# Mutational analysis of a minibinder against a cyclin-H domain

The target was the cyclin N-terminal domain of a putative cyclin-H from Dictyostelium discoideum. Its binding site was a largely helical surface with a hydrophobic core and polar or charged side chains around it.

Target sequence: AIIYIKRFYLKNSIMQYGAKLVMLSCLFIACKTEDNHLDIDYYSNITKASPSDITNLEIIILESLNFNLI

Starting binder sequence (87 residues): HNYRSLIKTLLRIFQPFAAYLKSMVANSPKAIAELDKLIDKAERKINAEEKKNPSKKSVEKVLKTIADTADKMLEVVQKAEAEAANA

Co-folded model of the target and the binder:
């Protein structure tokens, strides 16, 4: 019961940050599509997001879209 | 080099995120007004970069603008939710 209350509060905060991460991962994917080589460490610095969070979500987004990478 | 097209795509990715955050504070006109201000400012900056002869630097500016605006919008949403919780 207590863990569900705690998880509800965390979910609300996580969903807001999660939405930012999804957007940032989509931006990163868009840059790659235009053959624009962004350093992941540079991108993480300007966006203040973890490199692993961005790349992990990038994978999830691409799988969700059934995207055939070339 | 399709930097103009890329900037348009970046804006189109930002817009659903902005709409989502606004939906989270739909019951707070003050928070919505603050978010609309931030969105307007960001979109004007992004459109200005798109309309000149955009370069790789222009893309980086747009990325930074979106990221900074997203952080400011999250602060507005979190503040509005904290105020509602303290009522």
């Amino acid at each position: 019961a207590i863990i569900y209350i705690k998880r509800f509060y965390l979910k609300n905060s996580i969903m807001q940050y999660g939405a930012k991460l999804v957007m940032l991962s989509c931006l990163f994917i868009a840059c790659k599509t235009e053959d624009n080589h962004l350093d992941i460490d540079y991108y993480s610095n300007i966006t203040k997001a973890s490199p692993s969070d961005i790349t992990n979500l990038e994978i999830i987004i691409l799988e969700s879209l059934n995207f055939n990478l070339i | 080099h399709n930097y103009r097209s890329l900037i348009k795509t970046l804006l189109r990715i930002f817009q659903p995120f902005a709409a989502y955050l606004k939906s989270m504070v739909a019951n707070s006109p003050k928070a919505i007004a603050e978010l609309d201000k931030l969105i307007d400012k960001a979109e004007r900056k992004i459109n200005a970069e798109e309309k000149k002869n955009p370069s790789k630097k222009s893309v980086e500016k747009v990325l930074k603008t979106i990221a900074d605006t997203a952080d400011k919008m999250l602060e507005v949403v979190q503040k509005a939710e904290a105020e509602a919780a303290n009522a």

Helices 1 and 3 of the starting binder covered target residues M23, L27 and C31, and binder D71 formed a salt bridge with target K20. All structures and effects on binding described here were computed, and none was measured in a laboratory. Each variant was made from, and compared with, the best design so far, termed the incumbent. Mutated positions always refer to the binder.

## 1. Y to L at position 20

Y20, in helix 1, rested against target A19. The prediction suggested that leucine may leave the binder about as potent at binding as the incumbent. L20 only grazed A19, while the far end of helix 3 gained contacts with target Q16 and Y9. The aromatic ring appeared dispensable, and the starting design was kept.

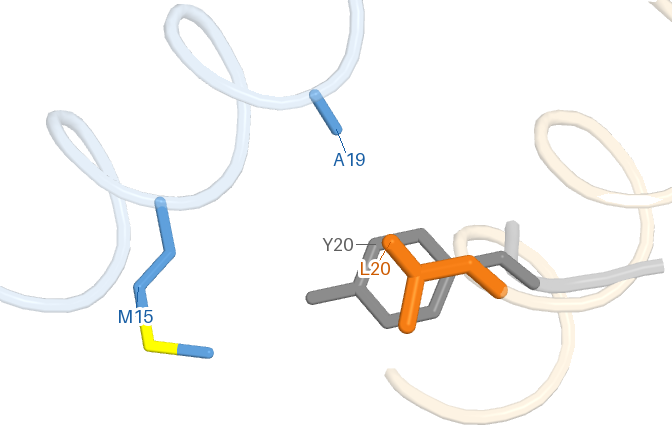
Y to L at position 20, with the old side chain in gray, the new one in orange and target M15 and A19 in blue. Each close-up shows one of several predicted models, with close polar atoms joined by dashes; some don't hold up in repeat predictions, and the text doesn't count them.

## 2. M to R at position 24

M24, in helix 1, lay against target N12 and Q16. The change to arginine was predicted to be neutral for binding. R24 found no stable partner, and helix 3 lost contacts with target Q16, while helix 1 gained others with target I2, K6 and N36. These shifts may have offset one another. The mutation was not retained.

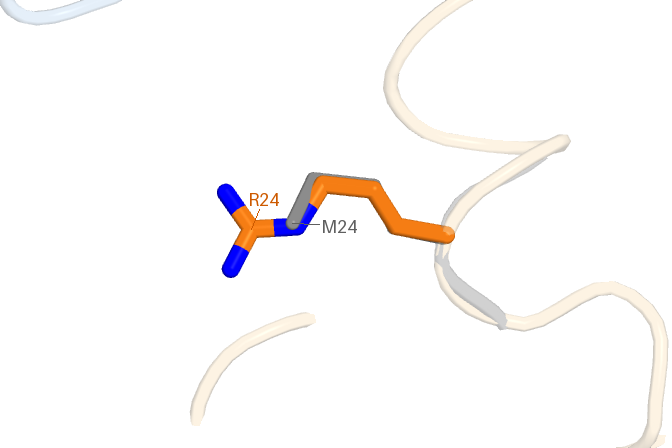
M to R at position 24, with the old binder superimposed on the new pose and no target residue near enough to draw.

## 3. Y to T at position 20

Threonine, small and polar, replaced the tyrosine that touched target A19. Set against the incumbent, this variant was essentially indistinguishable in predicted binding. T20 made no persistent contact, although a salt bridge from binder K56 to target D35 and a hydrogen bond from binder Q78 to target Q16 appeared. As with leucine, the result suggested that position 20 contributed little. Tyrosine stayed.

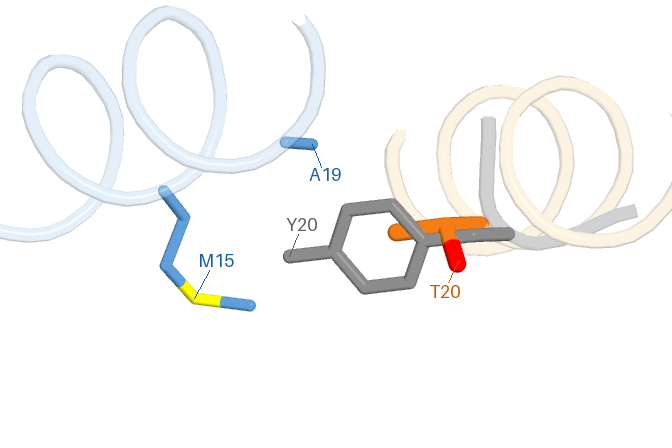
Y to T at position 20, shown with target M15 and A19.

## 4. L to F at position 6 and Q to S at position 78

L6, in helix 1, sat against target A30, C31 and E34, whereas Q78, in helix 3, only brushed target Q16. With both mutations, the modelled complex seemed about as tightly bound as before. F6 kept the leucine's partners and reached target N36, and S78 remained marginal. Binder I13 exchanged target M23 for I5. Position 6 apparently had room for a ring, but neither mutation was tested alone, and neither was kept.

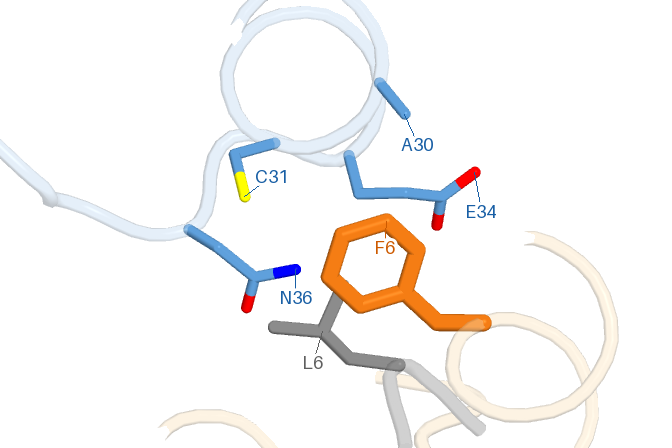
L to F at position 6, shown with target A30, C31, E34 and N36.

## 5. S to R at position 5

S5, early in helix 1, had no consistent contact with the target. As for arginine at this position, the binder carrying it was predicted to bind slightly more tightly. R5 formed a salt bridge with target E34, and neighbouring binder L6 gained contact with target N36. The long, positive side chain probably reached a carboxylate that serine could not. This variant became the incumbent.

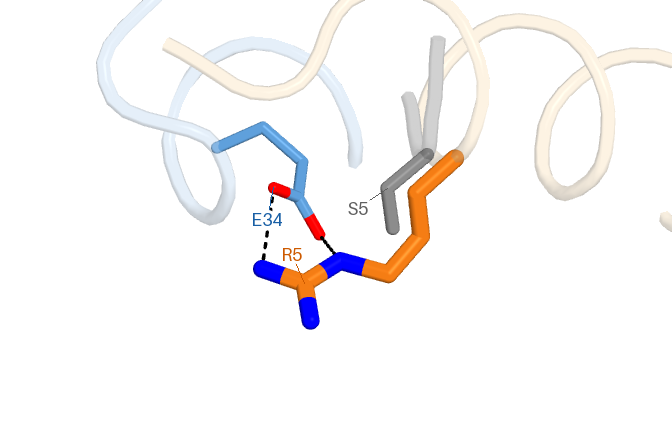
S to R at position 5, shown with target E34.

## 6. K to Q at position 56 and K to R at position 64

Both lysines lay in helix 3, where K56 skimmed target N36 and H37 and K64 had no regular partner. Owing to the two mutations, the predicted interaction was reinforced. Q56 hydrogen-bonded to N36 in the target loop, and R64 lightly touched target I46. Pairing of the glutamine and asparagine amides was a plausible cause, but the two contributions could not be separated. Both mutations were carried forward.

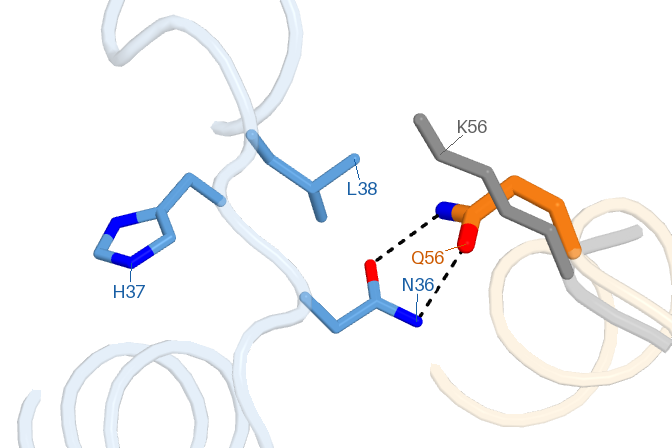
K to Q at position 56, shown with target N36, H37 and L38.

## 7. R to H at position 5 and I to M at position 13

R5 held the salt bridge with target E34, and I13, midway along helix 1, contacted target M23, C26 and L27. The prediction indicated that the pair of mutations may render the binder slightly more potent at binding than the incumbent. H5 held E34 through a hydrogen bond, M13 lay across target C26, L27 and A30, and binder L21 met target Q16. Flexible methionine may have fitted this hydrophobic patch better than branched isoleucine, although this variant alone could not establish that. Both mutations were adopted.

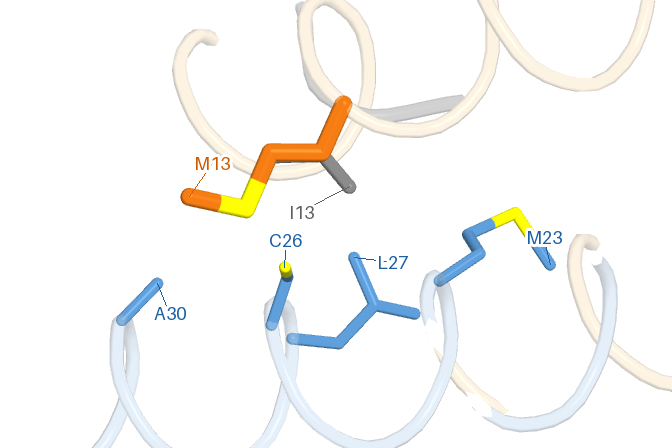
I to M at position 13, shown with target M23, C26, L27 and A30.

## 8. E to D at position 81

E81, late in helix 3, leaned on target Y9 and hydrogen-bonded to target Q16. Shortening it to aspartate was neutral for computed binding. D81 preserved both interactions and the negative charge, which probably explained the similarity. New contacts from binder Y20 to target M15 and binder A85 to target Y9 brought no evident benefit. The incumbent stood.

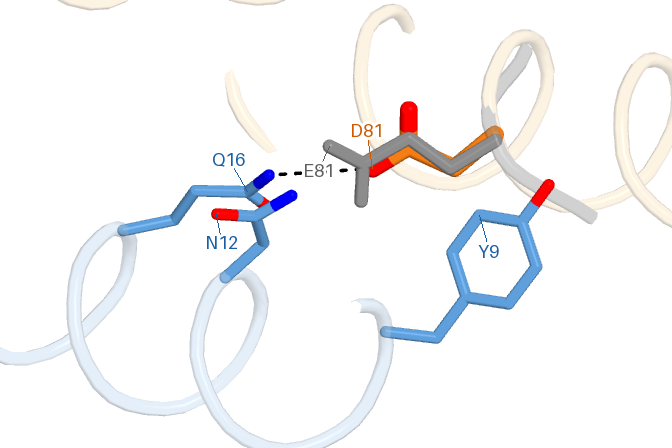
E to D at position 81, shown with target Y9, N12 and Q16.

## 9. E to S at position 81

The same glutamate, bordering target Y9 and Q16, was replaced with serine. When this variant was compared with the incumbent, its predicted binding was found to be much the same. S81 lost the bond to Q16 but stayed against Y9, with a hydrogen bond involving the backbone. Elsewhere, binder H1 engaged target E34 and D35. Position 81 thus seemed to require neither length nor charge, and glutamate was retained.

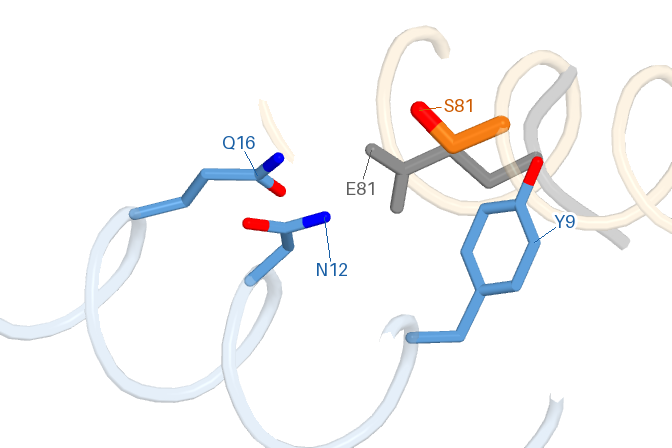
E to S at position 81, shown with target Y9, N12 and Q16.

## 10. H to R at position 5

H5 touched target E34 and hydrogen-bonded to it. With arginine restored, the modelled complex seemed slightly more tightly bound. The salt bridge returned, suggesting that a reliably charged side chain suited E34 better than serine or the mostly neutral histidine. This variant became the incumbent. It differed from variant 6 only by M13, which pointed to methionine as the source of the gain in variant 7.

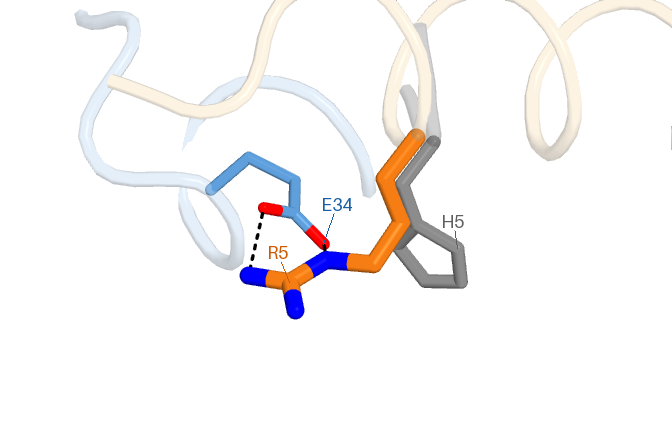
H to R at position 5, shown with target E34.

## 11. M to I at position 13 and D to N at position 68

M13 covered target C26, L27 and A30, while D68, in helix 3, made only glancing contact with target K48. For this double mutation, the prediction was looser binding. I13 did not reach A30, N68 had no lasting partner, and binder E60 parted from target I46, although new hydrogen bonds formed to target D35 and Q16. Poorer hydrophobic fit at position 13 would agree with the earlier variants, but losing a negative charge near K48 may also have mattered. Both mutations were discarded.

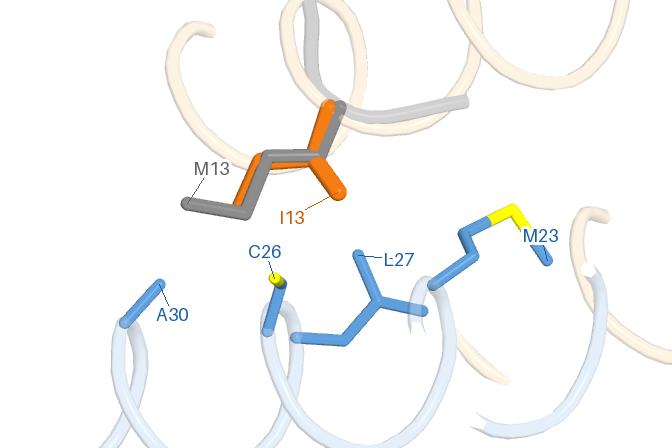
M to I at position 13, shown with target M23, C26, L27 and A30.

## 12. P to G at position 16

P16 lay within helix 1 and made no sustained contact with the target. As a result of its replacement by glycine, the predicted interaction was undermined. G16 scarcely reached target K6 and L10. Binder T9 and R12 gained contacts near the target's N terminus, but binder F14 left target M23 and binder A85 left target Y9. Proline may have held the helix in a useful shape that flexible glycine did not maintain. The incumbent was kept.

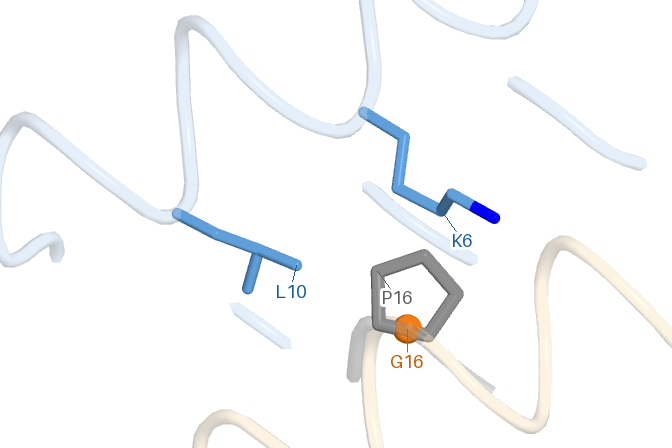
P to G at position 16, with the old binder superimposed on the new pose and target K6 and L10 drawn.

## 13. V to Q at position 59

V59, in helix 3, was only just in contact with target N36. The prediction suggested that glutamine may render the binder less potent at binding than the incumbent. Q59 reached target C31, and binder H1 engaged target E34 and D35. However, binder R5, L6 and M24 lost their packing against target E34, N36 and Q16, respectively. A longer, polar side chain may have crowded the edge of the hydrophobic patch. Valine was retained.

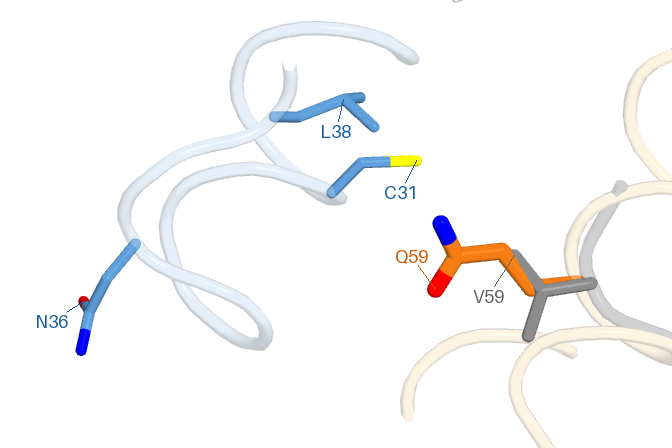
V to Q at position 59, shown with target C31, N36 and L38.

## 14. M to R at position 24

The mutation of variant 2 recurred in the current incumbent, where M24 still met target N12 and Q16. The change was again predicted to be neutral for binding. R24 had no settled partner, and helix 3 lost contacts with target Q16 and Y9 as helix 1 gained others with target I2 and I5. Compensation was again plausible, and the incumbent was unchanged.

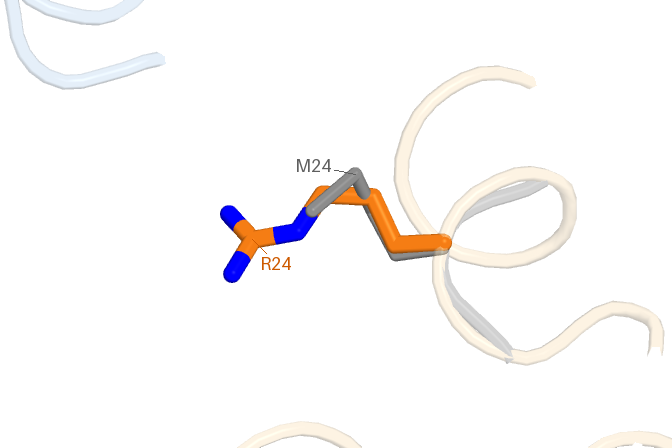
M to R at position 24, with the old binder overlaid on the new pose and no target residue within drawing range.

## The best design and the preferences of the target

Variant 10 was the best design overall: HNYRRLIKTLLRMFQPFAAYLKSMVANSPKAIAELDKLIDKAERKINAEEKKNPSQKSVEKVLRTIADTADKMLEVVQKAEAEAANA

It carried S to R at position 5, I to M at position 13, K to Q at position 56 and K to R at position 64. Its predicted binding was far better than that of the starting design, with moderate confidence in the modelled interface.

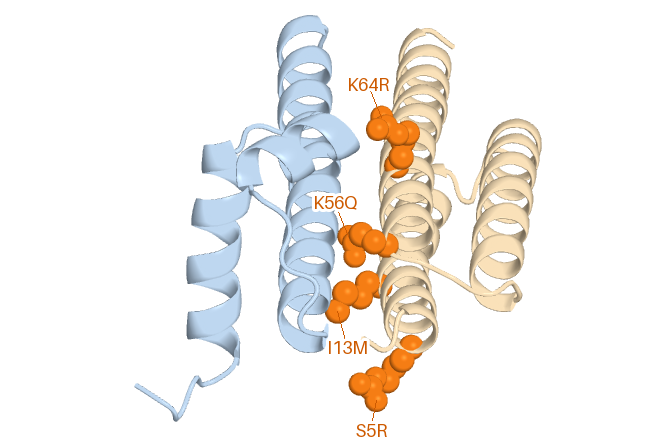
The final complex, with the target in pale blue, the binder in pale orange and side chains that differ from the start as orange spheres.

The predictions favored a hydrophobic binder face, formed by L6, L10, M13, F14, F17, L63 and I66, over the target helix bearing M23, L27, A30 and C31. Most of these positions were never varied, so their importance was inferred from contacts, but methionine was preferred to isoleucine at position 13. Around this core, the predictions favored arginine at position 5 opposite target E34 and, tested only as a pair, glutamine at 56 near target N36 with arginine at 64 near target I46. The salt bridge from binder D71 to target K20 was also present in the best design.

The mutations tried at positions 20, 24 and 81, and at 6 and 78 together, made little predicted difference. The changes to avoid, according to the predictions, were glycine in place of P16, glutamine in place of V59, and isoleucine at 13 combined with asparagine at 68.